Biochemist: The target is the Activator of Hsp90 ATPase homologue 1/2-like C-terminal domain-containing protein from Bdellovibrionota.

Target sequence: MEPIKSGSKQSATHKGSTPHSKLLVIDRQYDVPVEKLFAAFSSPEALKQWWWPEGIYTDHVEWEFRNGGRYYINMKGYEQGGGGMAGSIEEVVENERIVMTDQFANERGQPISAKEANMPGEWPEKGYITFEFESHGKERSGFTLSQEGIPNELQAECIQGWSQSFDKLQNYLKGSTSQH

Starting minibinder: MSLSEEMRERVRALIEGFPFYLHMGPEDVRERVRNFLSDYDVPEEDVEEILDEAVELVEELRRR

Backbone model:
Amino acid sequence: MEPIKSGSKQSATHKGSTPHSKLLVIDRQYDVPVEKLFAAFSSPEALKQWWWPEGIYTDHVEWEFRNGGRYYINMKGYEQGGGGMAGSIEEVVENERIVMTDQFANERGQPISAKEANMPGEWPEKGYITFEFESHGKERSGFTLSQEGIPNELQAECIQGWSQSFDKLQNYLKGSTSQH
Amino acid sequence: MSLSEEMRERVRALIEGFPFYLHMGPEDVRERVRNFLSDYDVPEEDVEEILDEAVELVEELRRR
């Protein structure tokens, strides 16, 4: 059986990968134009304000925001902070879509396995995250997050983490809290 | 290793892997860890002990 596709944002590991896990999906709406919402993803300075859940932050963002770019966002906010999230930005379509891989990373920004990161559950070698943006008129917009590779028993925790991050994103977009 | 011993290790990894736990009160910690354990056949008396240990772990990590 031949590979299903080339050039698609879907990876060969998505189809037929094991273990097979439920797709994590989160919808969010904001009172800003889609251009402002999307800009919050294009800037390391913006990402520092909202990317990690409540109580956690980054002080080091590598963010090559283009097709084939690399990224690393470190995680801080408690005494043993270190490591973070890394991967590649597979696709960027301005104001419409971001597709990126998702891997655990050590303090040097190098991908590591979930076992090396001491995470429970069975994780693929890399996950995939898709943000699909939509305009809802000139003063409203939203996105749908889709994430592959989250172990089923960890879906609730990952949803909680993203929800906290997206609440911080709302505060950032309002401008009244973005100066922290 | 028993299932309960394995789950204690997984609960520690869960809490350490999701630092937002450090900002939860004890009732929320217990609820979320109970939900995590519900996918396994852990004896109920062991579940309660693991929940107590999870709360203590969060409090210990918060002090750091």

Structural biologist: Every structure and binding outcome here is computed, with no measurements behind it.

Biochemist: The binder's Y21, in helix 2, hydrogen-bonds to the target's E157 and rests against it. Is Y21W predicted to bind better, worse or the same as the starting design?

Structural biologist: Far worse. The variant cannot be placed reliably on the target. Tryptophan is bulkier and lacks the hydroxyl, so it probably cannot reproduce tyrosine's bond to that carboxylate. We keep Y21.

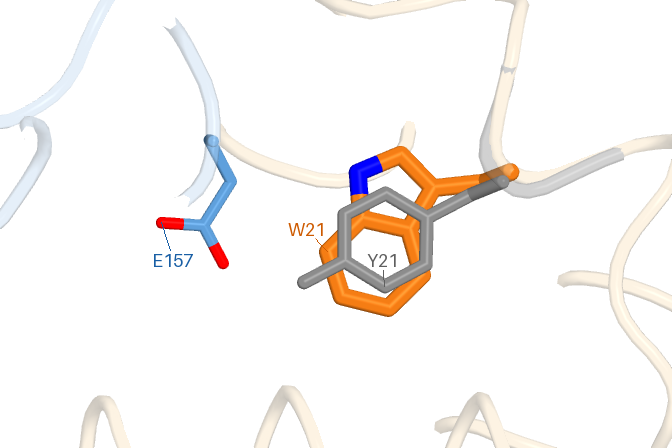
Y21W beside the target's E157, with the old side chain gray, the new one orange and target residues blue. Dashes in these pictures mark polar contacts in a single prediction; the text goes by what most predictions agree on, which may be fewer bonds.

Biochemist: In helix 1, the binder's A13 touches N118 and P120 in a target loop. Could A13Q boost affinity?

Structural biologist: Yes, predicted binding improves. Glutamine stays against P120 and hydrogen-bonds to N118, which a methyl group cannot do. That bond may outweigh the packing lost between binder Y21 and target E157, and between binder F36 and target L154. A13Q is carried forward.

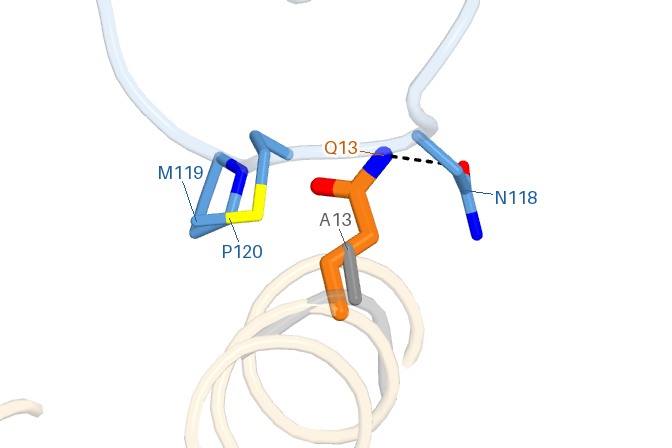
A13Q with the target's N118, M119 and P120.

Biochemist: The binder's G17, also in helix 1, only grazes the target's M119. Does G17F make it a weaker binder?

Structural biologist: Yes, far weaker in the prediction, so glycine stays. The ring lies against target F104 and M119, and binder Y40 gains a hydrogen bond to target E153. These added contacts don't explain the loss.

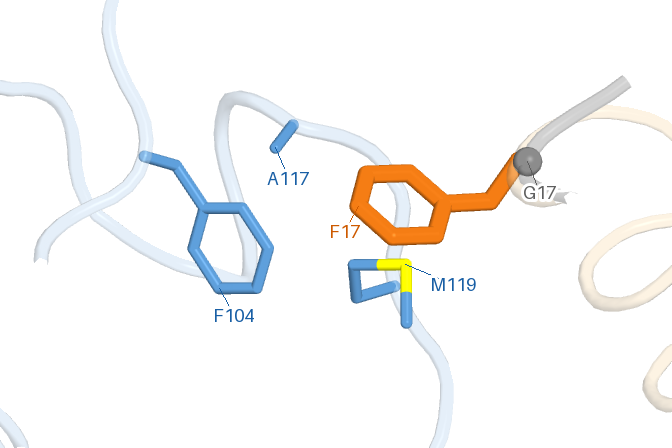
G17F with the target's F104, A117 and M119.

Biochemist: From helix 3, the binder's R32 makes a salt bridge with target E157, hydrogen-bonds to the A156 backbone and touches Q160. Would R32Q outcompete the best design so far?

Structural biologist: No, it is expected to lose. Glutamine touches E157 and hydrogen-bonds to Q160, but the salt bridge and backbone bond disappear. Arginine's reach and charge seem to suit this target helix better, and it stays.

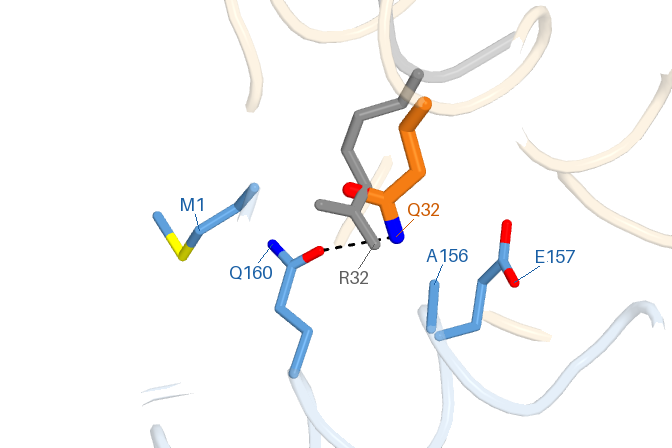
R32Q with the target's A156, E157 and Q160.

Biochemist: F18, in a binder loop, nestles among the target's M119, L154, E157 and C158. What do you predict F18Y does to engagement?

Structural biologist: Probably much weaker engagement, with no dependable bound arrangement. Tyrosine adds only a hydroxyl, which suggests that this largely nonpolar pocket lacks either room or a hydrogen-bond partner for it.

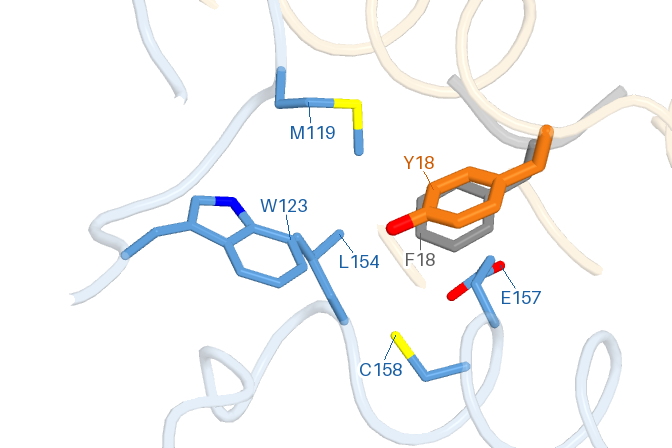
F18Y with the target's M119, L154, E157 and C158.

Biochemist: The binder's L14, in helix 1, leans on the target's E157. Is binding up, down or flat after L14K?

Structural biologist: Sharply down, by prediction, and the binder's position becomes uncertain. Lysine beside glutamate sounds attractive, but leucine probably covers the hydrocarbon part of E157, where burying a charge would be costly.

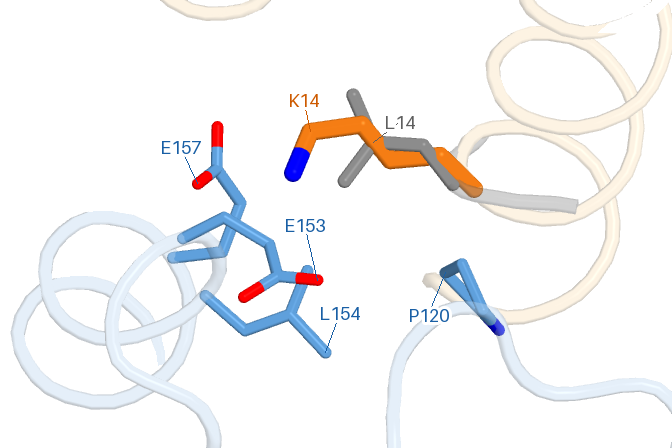
L14K with the target's P120, E153, L154 and E157.

Biochemist: Next come F20L, Y40F and R64V together. The binder's F20, in helix 2, lies across target E157, Q160, G161 and Q164. In the binder's loops, Y40 brushes target E153 and R64 forms a salt bridge with target E79. Is this better, worse or the same?

Structural biologist: Predicted binding is far worse. L20 reaches only E157 and Q160, F40 has no lasting contact, and V64 touches E79 without pairing charges. Binder Y21 regains its packing against E157. Reduced coverage of the target helix could matter, but the three effects can't be separated.

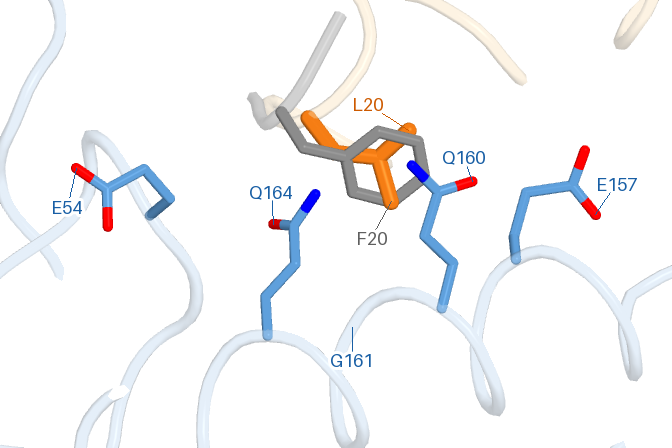
F20L with the target's E157, Q160, G161 and Q164.

Biochemist: The binder's Y21 still hydrogen-bonds to the target's E157. Could Y21R strengthen binding?

Structural biologist: No, it is predicted to reduce binding greatly, and no convincing complex emerges. Since tryptophan also fails, I suspect E157 needs a precisely placed donor, which tyrosine's rigid ring provides. A positive charge appears to be no substitute.

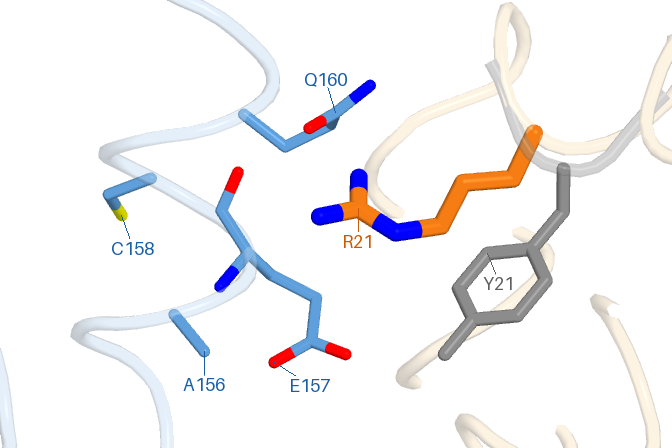
Y21R with the target's A156, E157, C158 and Q160.

Biochemist: Back to the binder's F18, among target M119, L154, E157 and C158. Does F18W weaken binding?

Structural biologist: Yes, severely in the modelling, which finds no trustworthy placement. With both tyrosine and tryptophan disfavored, the pocket looks closely sized for phenylalanine.

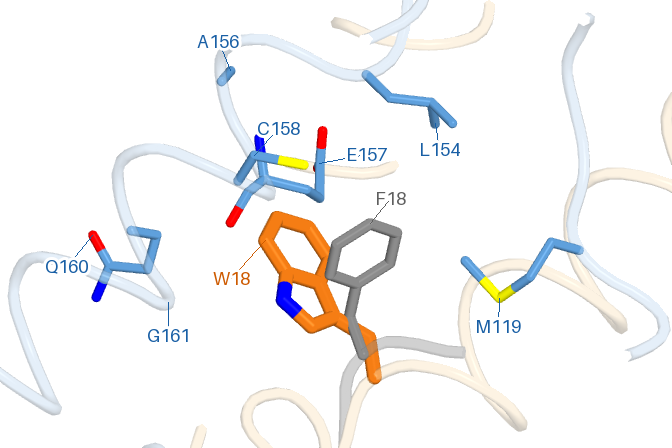
F18W with the target's M119, L154, E157 and C158.

Biochemist: Consider Q13F, F20R and R32A. Binder Q13 bonds to target N118 and touches P120, while binder F20 and R32 grip the target helix around E157 and Q160. Would this variant outcompete the best design so far?

Structural biologist: No, it is predicted to lose badly, and its contacts can't be assigned. It removes a hydrogen-bonding amide, an aromatic ring on the helix and a salt bridge at once, so any of those losses might be responsible.

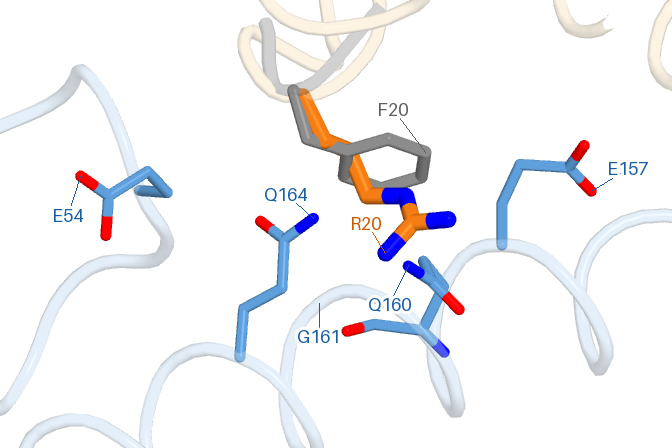
F20R with the target's E157, Q160, G161 and Q164.

Biochemist: Binder Q13 meets target N118 and P120, binder F18 fills its pocket, and binder H23, in helix 2, touches target G55. What is the forecast for Q13H, F18Y and H23L together?

Structural biologist: Much weaker predicted engagement, without a settled binding mode. F18Y is that damaging alone and could account for it, so we learn little about the other two mutations.

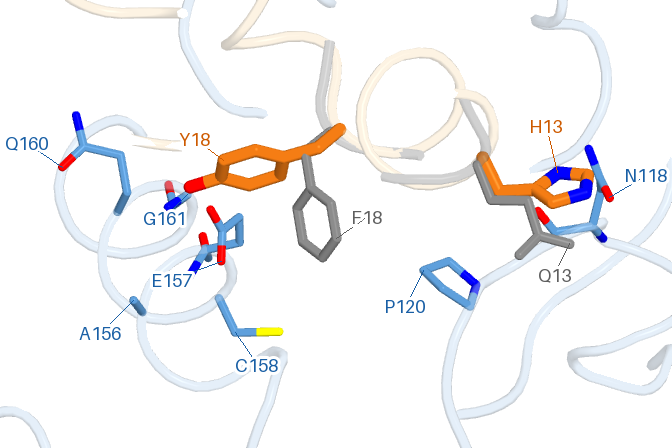
F18Y and Q13H with the target's N118, P120, E157 and C158.

Biochemist: The binder's F36, in helix 3, sits against the target's E153. Up, down or flat after F36W?

Structural biologist: Computed binding is far down, with no clear docking position. The larger indole may not fit against this target loop. The best design so far still carries only A13Q.

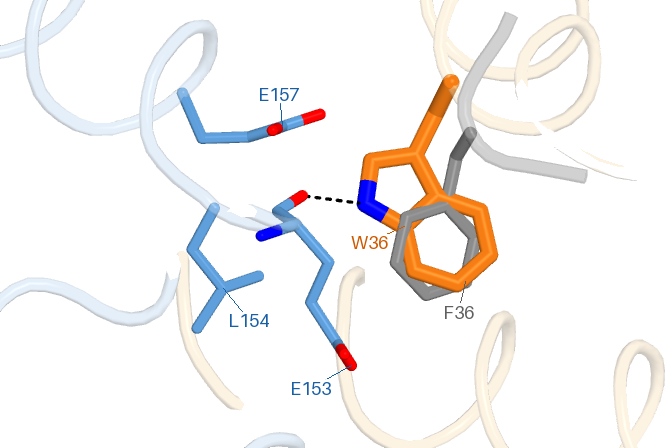
F36W with the target's E153, L154 and E157.

Biochemist: Further along helix 3, the binder's D39 has no consistent contact with the target. Is D39Y better, worse or the same?

Structural biologist: Far better in the prediction, and it is carried forward. Tyrosine lies against target N152 and E153. Binder F36 gains contact with target P120 and L154, and binder Y40 hydrogen-bonds to E153, although binder R32 loses its salt bridge and backbone bond. The ring probably extends the interface, and removing a negative charge near E153 may also help.

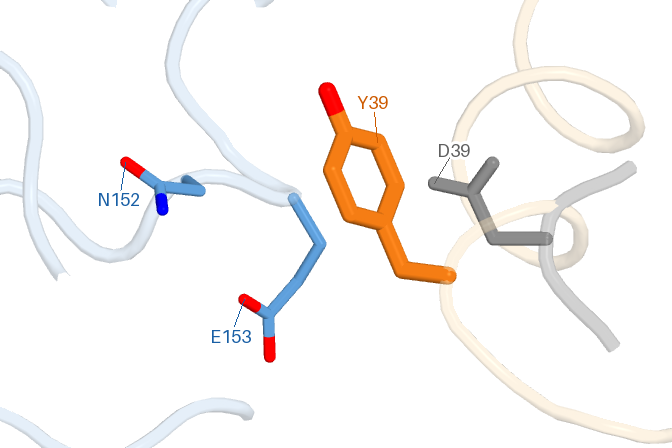
D39Y with the target's N152 and E153.

Biochemist: In helix 1, binder E16 skims target Y78 and N118, and binder G17 skims target M119. The binder's D28, in helix 3, has no stable target contact. Could E16Q, G17N and D28E together boost affinity?

Structural biologist: Yes, modelled binding improves, and all three are kept. N17 hydrogen-bonds to target Q80 and the N118 backbone while resting on M119. Q16 only brushes Y78 and Q80, and E28 remains unengaged. Binder F20 picks up contact with target Q164, while binder Q13 loses its bond to N118. Asparagine's small amide may suit this polar spot where phenylalanine does not, but no variant isolates its contribution.

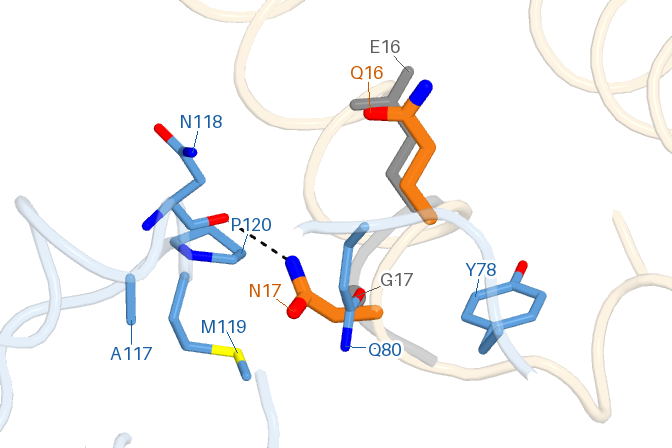
G17N and E16Q with the target's Y78, Q80, N118 and M119.

Biochemist: Binder L14 touches target E157, binder L22 in helix 2 grazes target Y78, and binder R32 now hydrogen-bonds to target Q160. Do L14H, L22V and R32I make a weaker binder?

Structural biologist: Yes, much weaker as computed, and the binder shifts. Its H14 touches target M119 and bonds to E157, V22 makes no lasting contact, and I32 rests on E157 and Q160. New contacts form with target P53, E54 and A156, but binder Q13 and N17 lose their packing on the target's N118 to P120 stretch. Loosening that hold may be the cost, though no single mutation can be blamed.

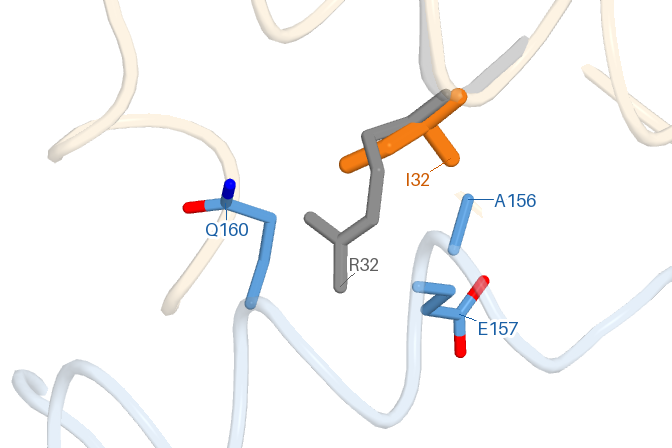
R32I with the target's A156, E157 and Q160.

Biochemist: The binder's F36 now contacts target P120, E153 and L154. Would F36Y outcompete the best design so far?

Structural biologist: No, the prediction has it losing. Tyrosine keeps E153 and L154 but gives up P120. Binder Q13 regains its bond to target N118, and binder Y39 bonds to the target's N152 backbone, apparently without compensating. Together with the tryptophan result, this suggests a snug site that prefers an unsubstituted phenyl ring.

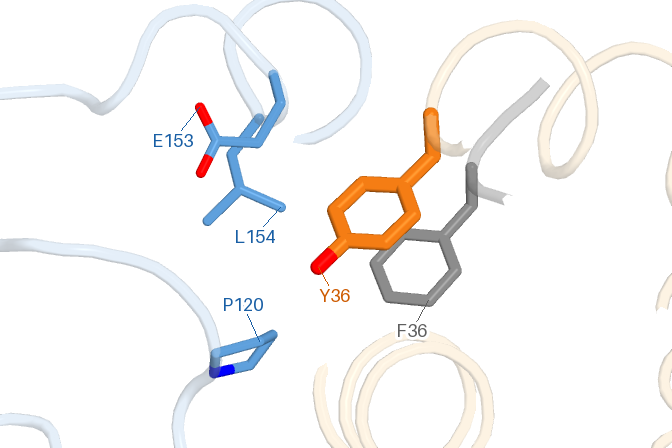
F36Y with the target's P120, E153 and L154.

Biochemist: Binder Q13 touches target N118 and P120, binder Y21 bonds to target E157, and binder F36 occupies that same site. What should Q13L, Y21P and F36W do to engagement?

Structural biologist: It is expected to weaken drastically, and no reliable complex appears. F36W is harmful alone in an earlier design, while proline removes tyrosine's hydroxyl and may distort helix 2. The part played by Q13L is unknown.

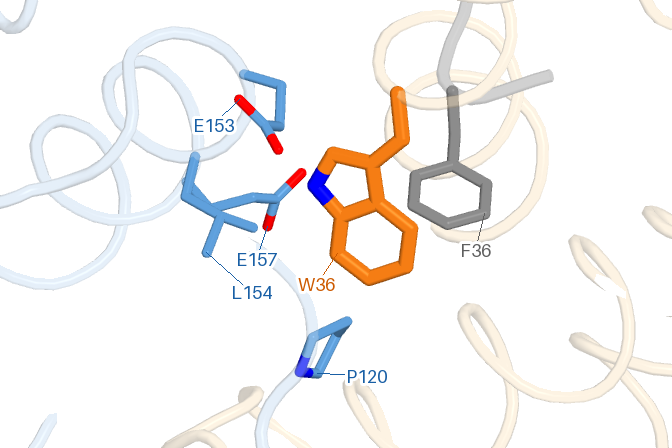
F36W with the target's P120, E153, L154 and E157.

Biochemist: Take Q13E, F20I and Y39V. Binder Q13 meets target N118 and P120, binder F20 covers target E157, Q160 and Q164, and binder Y39 covers target N152 and E153. Up, down or flat?

Structural biologist: Steeply down in the prediction. E13 keeps both neighbors, but I20 reaches only Q160 and V39 only E153, and binder Y40 stops packing against E153. The shorter, branched side chains probably cover less than the rings do, though the new charge could also contribute.

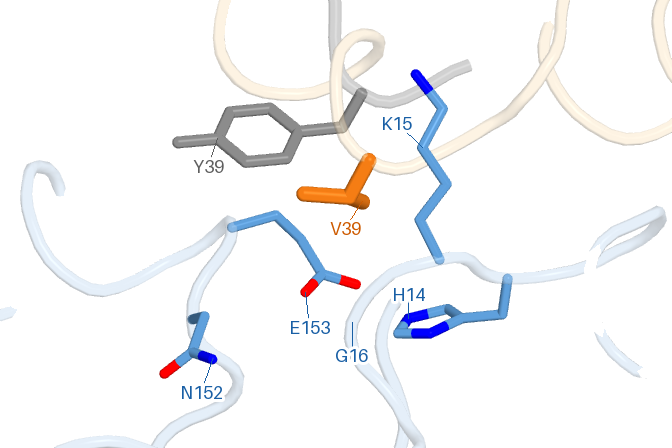
Y39V with the target's N152 and E153.

Biochemist: Which design is best overall?

Structural biologist: The one carrying A13Q, E16Q, G17N, D28E and D39Y. It is predicted to bind far better than the start, with a confidently modelled interface.

Its sequence is: MSLSEEMRERVRQLIQNFPFYLHMGPEEVRERVRNFLSYYDVPEEDVEEILDEAVELVEELRRR

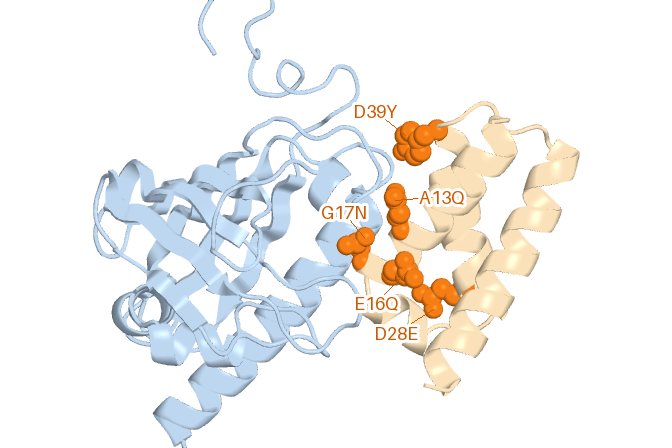
The whole final complex, with the target pale blue, the binder pale orange and side chains that differ from the start as orange spheres.

Biochemist: What does this target want from a binder?

Structural biologist: The predictions favor a closely fitted core around the target's E157 helix. On the binder, that means leucine at 14, phenylalanine at 18 beside target M119 and C158, and tyrosine at 21 bonding to E157. Arginine beats glutamine at 32. Phenylalanine also seems preferred at 20, although it is only ever replaced alongside other mutations.

Around that core, they favor holding the target's loops. Binder F36 lies against target P120, E153 and L154, and binder Y39, the largest gain, covers target N152 and E153, with binder Y40 bonding alongside. Amides suit the target's N118 region: glutamine at binder position 13 and, less certainly, asparagine at 17.

They disfavor larger or hydroxylated rings at binder positions 18 and 36, phenylalanine at 17, tryptophan at 21, and positive charges at 14 or 21, however close the target's E157 may be.